A methionine in a loop of shikimate kinase from Alphaproteobacteria lay at the centre of the site studied here, flanked by a phenylalanine and by helices mixing aliphatic and charged side chains. The enzyme was the target of a 68-residue helical minibinder. All structures and binding effects described here were computed, and none was measured.

Target sequence: MTQSPNKKLAHKLRPKIDRPIVFVGLMGCGKSSLGKALAPLLGLEFFDADNEIEDAAGMSVSEIFEKYGEPEFRSLERRVFERLIDGEPKIIAAGGGAFAQDETRAVIKASAVSVWLKAKLDVLVSRTQKRSHRPILAGKNHREVLKRLLDERRPAYEQADLHLFSGPESIDKTLRVTLNKLHEYLQA

Starting binder sequence: MSKTFRKFLKALRKYKEADDGSDEKSDNFDLIEKYLLELYEEYKKNPNDLQLLSYLYIAMELYNEIQS

Modelled complex:
């Protein structure tokens, strides 16, 4: 009986992980899915930063925006990352705007391994289009917004320690690329 | 904060609070979609307004979450 190739890679990698790993990127890139799949292979905890923000505030992200606005949301977001990035290995999925914030990006880069999960625009569009009968933004308009936002955030995402590509296919292939990239990065 | 984005957030909160299958839930879903489109139209008029782009993106993320 053979072990999964990803389990073998994770076993070899785990001793080299000495700090949190943070996935960054736009909605639809697969940060949470990848993080949830990666964490158990490494025997690490997984945290969704937006869930942690909601727990800290005692209310949803939308309620935080409604009551307090974006500056307070971003301040709380930064403080959540300061708490999560405590030196212990863990997997964190960041909200799509977190790494675009200078102070939050600085916290992540100082003491975690940041990974930009890059996806083709077509993949981002297909994963974020609603399934209702009433398309609010036509696919062209939806694509235009995502492209514009990617262009605005690219200078920030490019500062991540690692860049990896998330294709439309299988989580197993994405896991293998992720494990190999992390192993290569952490060999130094 | 954009007046339209605040209306979007209010509709989203009422949608989440409403009972499944109720008229209130359906009505607020329609309002969510209406205000998302209005945000997009505002962005189109001011495409260099980075604050408005940020609100539109957040609204799109939240809208995507309630459809998952």
């Amino acid at each position: 009986m053979t072990q999964s190739p990803n389990k073998k890679l994770a076993h070899k990698l785990r001793p080299k992980i000495d700090r949190p790993i943070v996935f960054v990127g736009l909605m639809g890139c697969g940060k949470s899915s990848l993080g949830k799949a990666l964490a158990p292979l490494l025997g690490l905890e997984f945290f969704d930063a937006d869930n942690e923000i909601e727990d800290a505030a005692g209310m949803s992200v939308s309620e935080i925006f409604e009551k307090y606005g974006e500056p307070e949301f971003r301040s709380l977001e930064r403080r959540v990352f300061e708490r999560l990035i405590d030196g212990e290995p863990k997997i964190i999925a960041a909200g799509g705007g977190a790494f675009a914030q200078d102070e939050t990006r600085a916290v992540i880069k100082a003491s975690a391994v940041s990974v930009w999960l890059k996806a083709k625009l077509d993949v981002l569009v297909s994963r974020t289009q609603k399934r209702s009968h009433r398309p609010i933004l036509a696919g062209k308009n939806h694509r235009e917004v995502l492209k514009r936002l990617l262009d605005e955030r690219r200078p920030a995402y490019e500062q991540a320690d690692l860049h990896l590509f998330s294709g439309p296919e299988s989580i197993d292939k994405t896991l293998r690329v992720t494990l190999n990239k992390l192993h290569e990065y952490l060999q130094a | 904060m954009s007046k339209t984005f605040r209306k979007f957030l209010k509709a989203l909160r009422k949608y989440k609070e409403a009972d499944d299958g109720s008229d209130e839930k359906s009505d607020n879903f329609d309002l969510i979609e209406k205000y998302l489109l209005e945000l997009y139209e505002e962005y189109k008029k001011n495409p260099n307004d980075l604050q408005l782009l940020s609100y539109l993106y957040i609204a799109m993320e939240l809208y995507n979450e309630i459809q998952s």

In the starting model, binder helix 3 set Tyr57, Met60 and Glu61 against that methionine, target Met27. Helix 1 covered target Ser62, Phe65 and Glu66, while helix 2 ran from target Arg134 and Ile136 to Arg148. Each mutant was made from the current lead, initially this design, and compared with it.

The variant with tyrosine 43 to tryptophan, in helix 2, was predicted to bind more tightly than the starting design. Tyrosine had rested on target Arg148, whereas the larger indole also reached target Glu144 and Val145, probably burying more surface. Binder Lys44 gained a salt bridge to target Glu144, although binder Pro47 lost its backbone hydrogen bond to target Arg148. This mutant became the current lead.

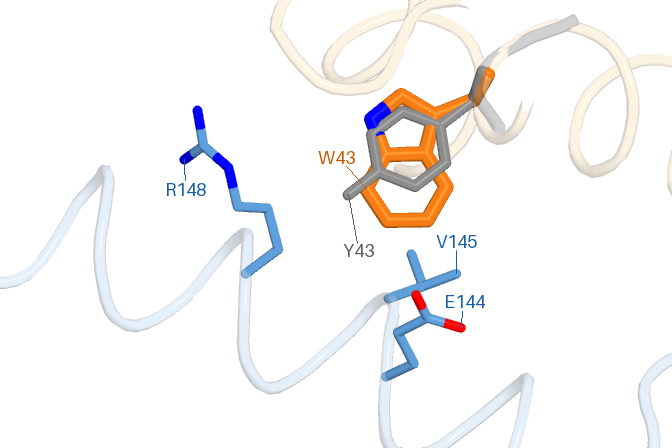
Tyrosine 43 to tryptophan beside target Glu144, Val145 and Arg148, with the old side chain gray, the new one orange and target residues blue. Here and below, any dashes link polar atoms that lie close in one sampled model; the discussion ignores those that don't recur across predictions.

Introducing arginine 13 to tyrosine in helix 1 and leucine 50 to glutamate in helix 3 sharply lowered predicted affinity. The mutant could not be placed reliably on the target. Arg13 had formed a salt bridge with target Glu66, and Leu50 had lain against target Glu152. Losing an ion pair and bringing like charges together were both plausible causes, and the lead was retained.

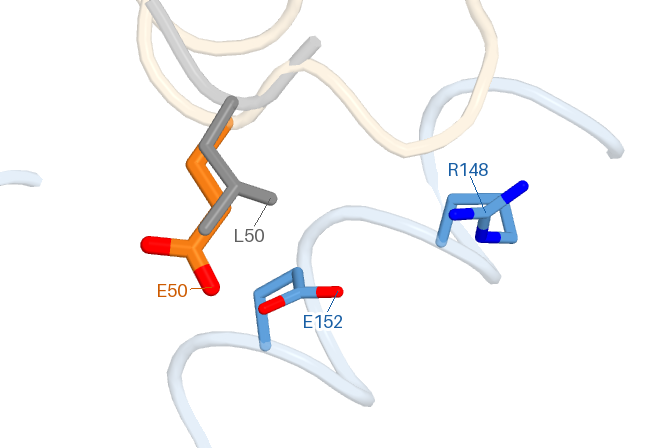
Leucine 50 to glutamate, with target Arg148 and Glu152.

Predicted binding deteriorated after the replacement of leucine 62 with glutamate in helix 3. Leucine had sat against target Ser62, but glutamate only grazed target Val61. Hydrogen bonds from binder Lys16 to target Ser62 and binder Gln51 to target Glu70 also disappeared. A carboxylate seemed a poor substitute for nonpolar packing here, and it was not kept.

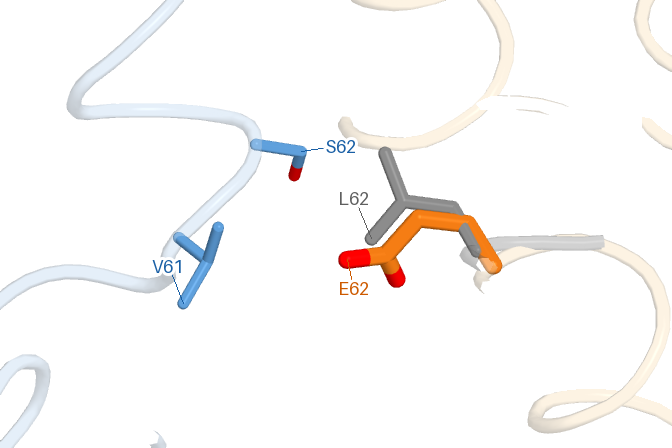
Leucine 62 to glutamate, with target Val61 and Ser62.

The mutant combining proline 47 to glutamate, in the loop before helix 3, with leucine 62 to phenylalanine was predicted to bind more tightly than the current lead. The ring covered target Val61 as well as Ser62. Proline had only brushed target Arg148, and Glu47 now lay near the like charge of target Glu144. Binder Asn64 reached target Lys130, while binder Ser54 lost its hydrogen bond to target Glu70. Broader nonpolar contact may have helped, though neither replacement was tested alone. Both were carried forward.

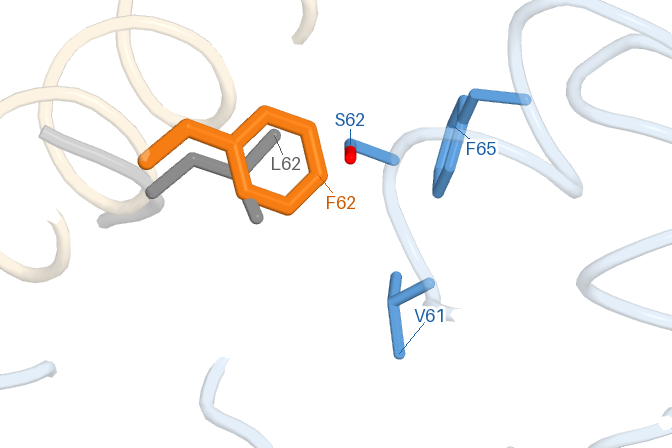
Leucine 62 to phenylalanine, with target Val61, Ser62 and Phe65.

Introducing leucine 12 to arginine in helix 1 together with leucine 50 to methionine greatly reduced modelled affinity. Arg12 hydrogen-bonded to target Ser62, which leucine had scarcely reached, and Met50 touched target Arg148 in addition to Glu152. However, binder Lys16 lost its bond to target Ser62, and binder Met60 left target Leu137. These shifts did not clearly account for so large a decline. The pair was discarded.

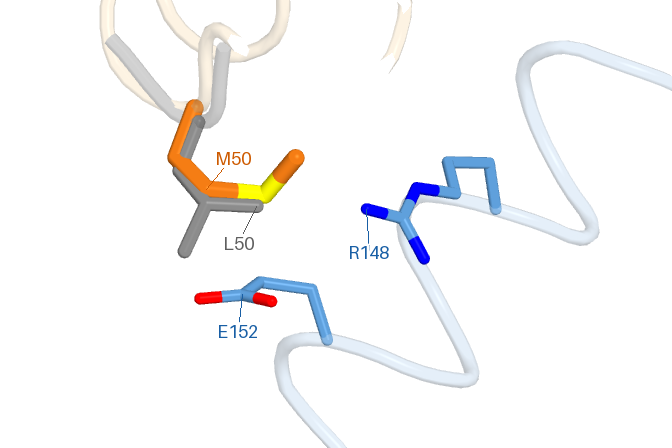
Leucine 50 to methionine, with target Arg148 and Glu152.

Computed binding improved after leucine 36 to glycine in helix 2 and isoleucine 58 to tyrosine in helix 3. Tyr58 kept isoleucine's contact with target Phe65 and added packing and a hydrogen bond with target Arg74, as suits a ring with a polar tip. Gly36 gave up most of leucine's contact with target Ile136, which binder Phe8 now met as binder Glu33 withdrew. Binder Ser54 regained target Glu70, while binder Glu61 slipped from target Met27 and neared target Asp50. The contribution of each replacement was unresolved, and both entered the lead.

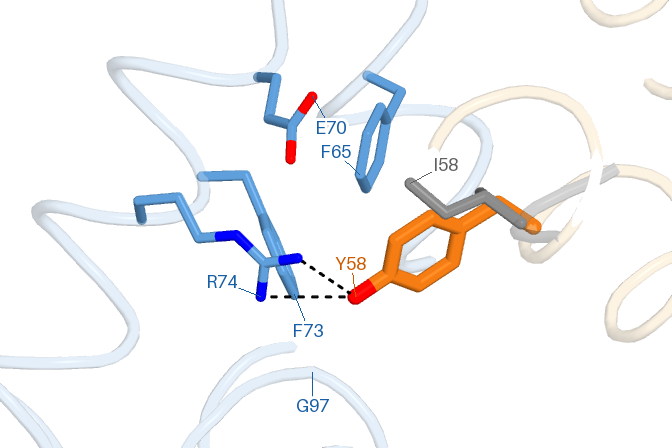
Isoleucine 58 to tyrosine, with target Phe65, Glu70, Phe73, Arg74 and Gly97.

The variant carrying leucine 37 to glutamate and glutamate 42 to aspartate, both in helix 2, was predicted to bind more tightly than the current lead. Position 37 remained marginal, skimming target Leu137 as well as Ile136, and neither residue at 42 made lasting contact. Binder Asn64 lost target Lys130. The contacts did not explain the gain, but this mutant became the lead.

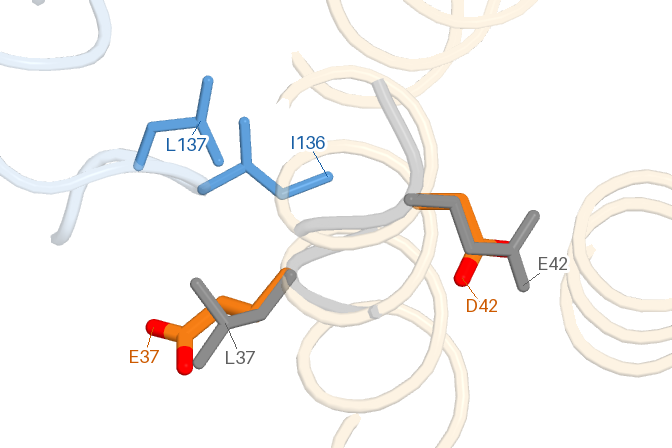
Leucine 37 to glutamate and glutamate 42 to aspartate, with target Ile136 and Leu137.

Introducing phenylalanine 8 to histidine in helix 1 and glutamate 47 to aspartate lowered predicted affinity. The smaller, more polar histidine retained little of phenylalanine's contact with target Ile136. Asp47 kept the backbone hydrogen bond that Glu47 by then made to target Arg148, and was no longer close to target Glu144. Weaker packing at position 8 may have outweighed any relief of repulsion. Neither replacement was kept.

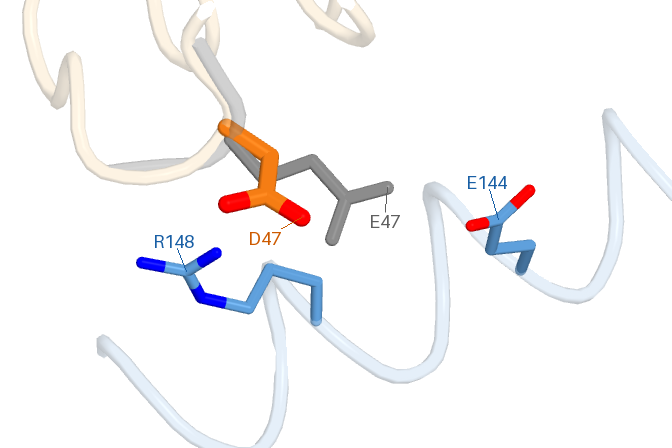
Glutamate 47 to aspartate, with target Glu144 and Arg148.

Modelled binding remained comparable after glutamate 61 to methionine in helix 3. Both side chains lay against target Met27 in this comparison, and methionine removed the like charge near target Asp50. That apparent repulsion therefore seemed to cost little, and the lead stood.

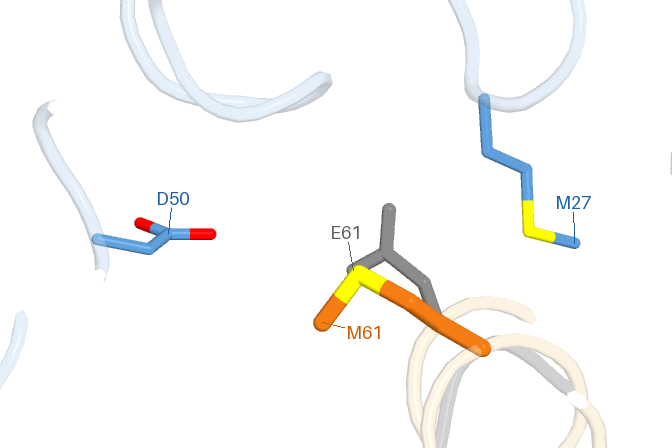
Glutamate 61 to methionine, with target Met27 and Asp50.

The phenylalanine 5 to threonine mutant, in helix 1, was predicted to bind far less tightly than the current lead. Phenylalanine had rested on target Phe65, with which the short threonine made no stable contact. Binder Tyr55 moved onto target Phe65 and Glu70, hydrogen-bonding to the latter's backbone, but apparently could not make up for the lost aromatic pairing. Phe5 was retained.

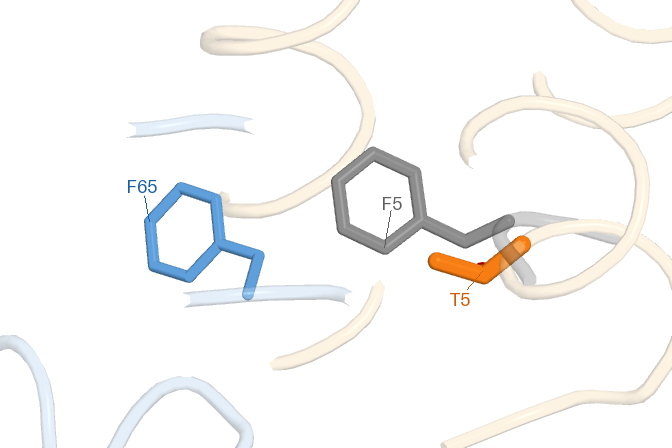
Phenylalanine 5 to threonine, with target Phe65.

Introducing glutamate 33 to tryptophan in helix 2 and tyrosine 63 to phenylalanine in helix 3 left predicted affinity about the same. Trp33 spread over target Arg134, Pro135 and Ile136, a loop glutamate had only skirted. Phe63 lay on the same stretch but lacked tyrosine's hydrogen bond to the Arg134 backbone. Binder Phe29 also reached target Arg134. The added packing brought no net benefit, and the lead was unchanged.

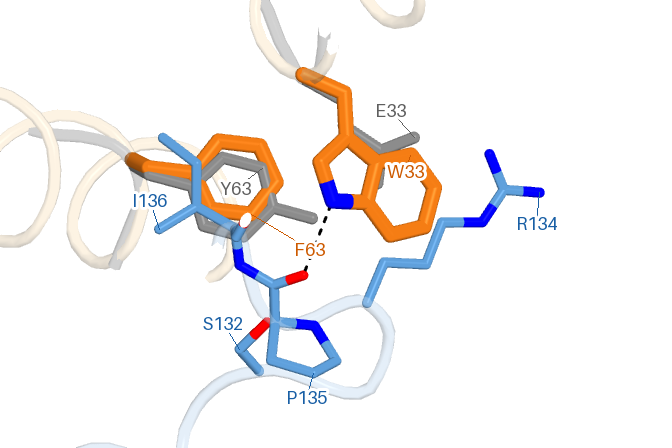
Tyrosine 63 to phenylalanine and glutamate 33 to tryptophan, with target Ser132, Arg134, Pro135 and Ile136.

Computed binding held steady after leucine 50 to threonine. The small polar residue touched target Glu152 as leucine had, suggesting that this position did not require a large hydrophobic group. Leucine stayed in the lead.

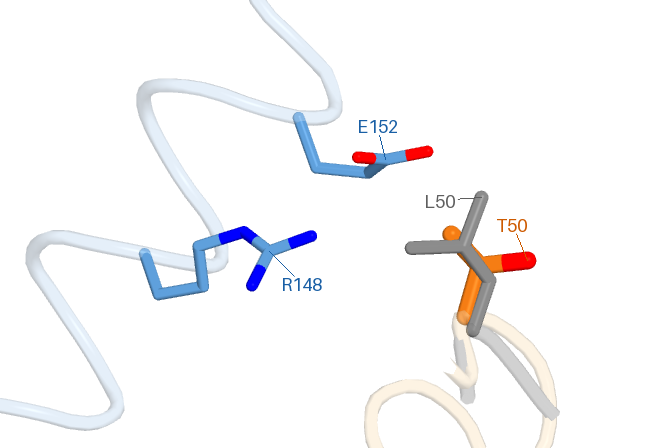
Leucine 50 to threonine, with target Arg148 and Glu152.

The variant with glutamate 33 to glutamine and tyrosine 40 to histidine, both in helix 2, was predicted to bind about as tightly as the current lead. Gln33 settled against target Arg134. His40 still met target Leu137 and Asn141, but lost tyrosine's contact with target Val145 and its hydrogen bonds to Asn141 and Glu144. Those interactions were perhaps dispensable, or offset by Gln33. The pair was not adopted.

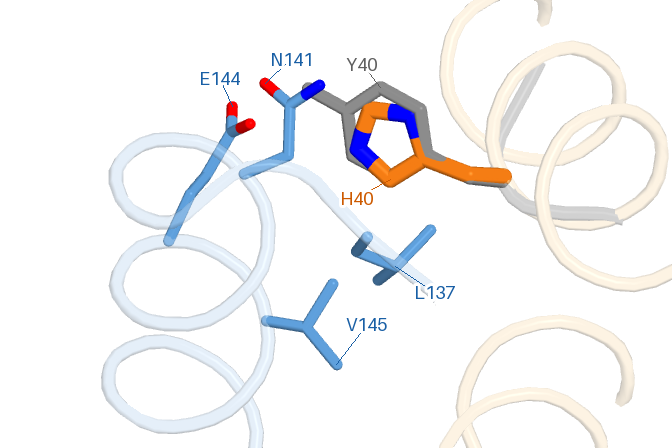
Tyrosine 40 to histidine, with target Leu137, Asn141, Glu144 and Val145.

Introducing asparagine 48 to glutamine in the loop and tyrosine 55 to phenylalanine in helix 3 reduced expected affinity. Position 48 stayed at the fringe of target Arg148. Phe55 made fuller contact with target Glu70 than tyrosine had, and binder Tyr63 gained contact with target Arg134. The contacts offered no clear reason for the decline, and the mutant was set aside.

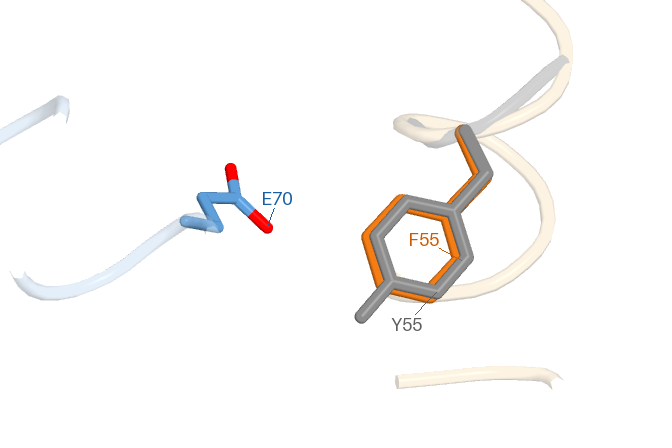
Tyrosine 55 to phenylalanine, with target Glu70.

Predicted binding remained comparable after tyrosine 57 to phenylalanine and tyrosine 63 to valine in helix 3. Phe57 filled the same pocket of target Leu26, Met27, Gly96, Leu149 and Arg153, without the hydrogen bond to the Met27 backbone. Val63 kept only target Ile136. Among other shifts, binder Asp30 formed a salt bridge with target Arg134, and binder Phe8 left target Ile136. The ring at 57 seemed to matter more than its hydroxyl, although compensation was possible. The lead kept both tyrosines.

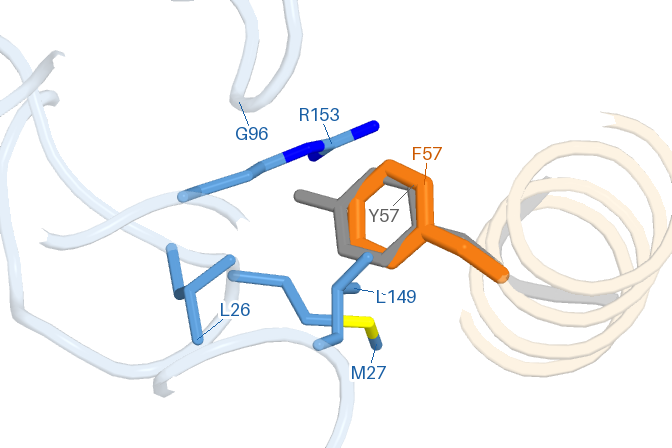
Tyrosine 57 to phenylalanine, with target Leu26, Met27, Gly96, Leu149 and Arg153.

The mutant combining leucine 50 to tyrosine with glutamate 61 to tyrosine was predicted to bind about as tightly as the current lead. The rings simply inherited the contacts with target Glu152 and Met27, respectively. The like charge near target Asp50 disappeared, as did the bond from binder Ser54 to target Glu70. Both positions appeared to tolerate bulk without profiting from it, and the lead was retained.

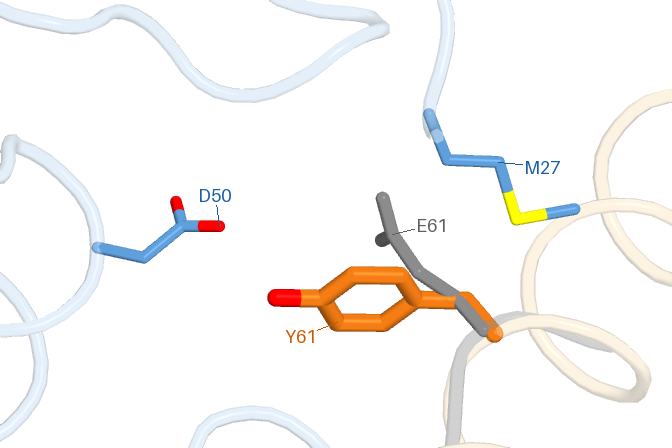
Glutamate 61 to tyrosine, with target Met27 and Asp50.

Introducing glutamate 47 to valine in the loop and leucine 56 to valine in helix 3 lowered modelled affinity. Val47 preserved the backbone bond to target Arg148 while removing the charge near Glu144, and Val56 still touched target Val145. Binder Ser54 lost its bond to target Glu70, and binder Tyr58 its packing against target Arg74. Valine is shorter than leucine and less suited to helices, so it may have unsettled helix 3, though the loop replacement could also have contributed. Neither was kept.

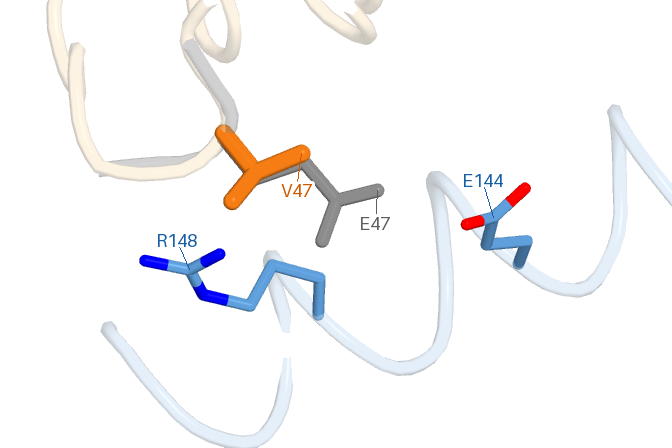
Glutamate 47 to valine, with target Glu144 and Arg148.

The best design overall carried Gly36, Glu37, Asp42, Trp43, Glu47, Tyr58 and Phe62. It was predicted to bind far better than the starting design, with a confidently modelled interface.

Final binder sequence: MSKTFRKFLKALRKYKEADDGSDEKSDNFDLIEKYGEELYEDWKKNENDLQLLSYLYYAMEFYNEIQS

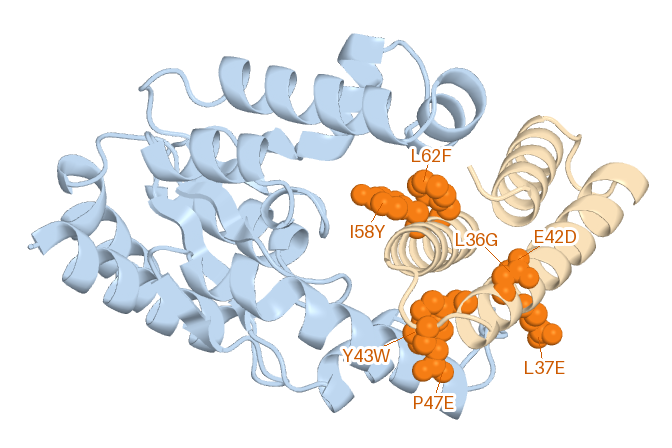
The whole final complex, with the target pale blue, the binder pale orange and side chains that differ from the start as orange spheres.

The predictions favored large aromatic side chains on the binder, most clearly Phe5 against target Phe65 and Trp43 across target Glu144, Val145 and Arg148. Tyr58 beside target Phe65 and Arg74, and Phe62 over target Val61 and Ser62, fitted this pattern, although each arrived with another replacement. Around target Met27, the models relied on a ring at binder position 57 and on Met60, which was never varied. Paired mutants gave weaker support for keeping binder Phe8, Leu12, Arg13, Glu47 and Leu56. Binder positions 33, 40, 50, 61 and 63 accepted some alternatives, and removing the like charge at 61 brought no predicted gain. The predictions argued against a small polar residue at binder position 5, an acid at 62 and, less certainly, giving up the salt bridge to target Glu66 or placing an acid beside target Glu152.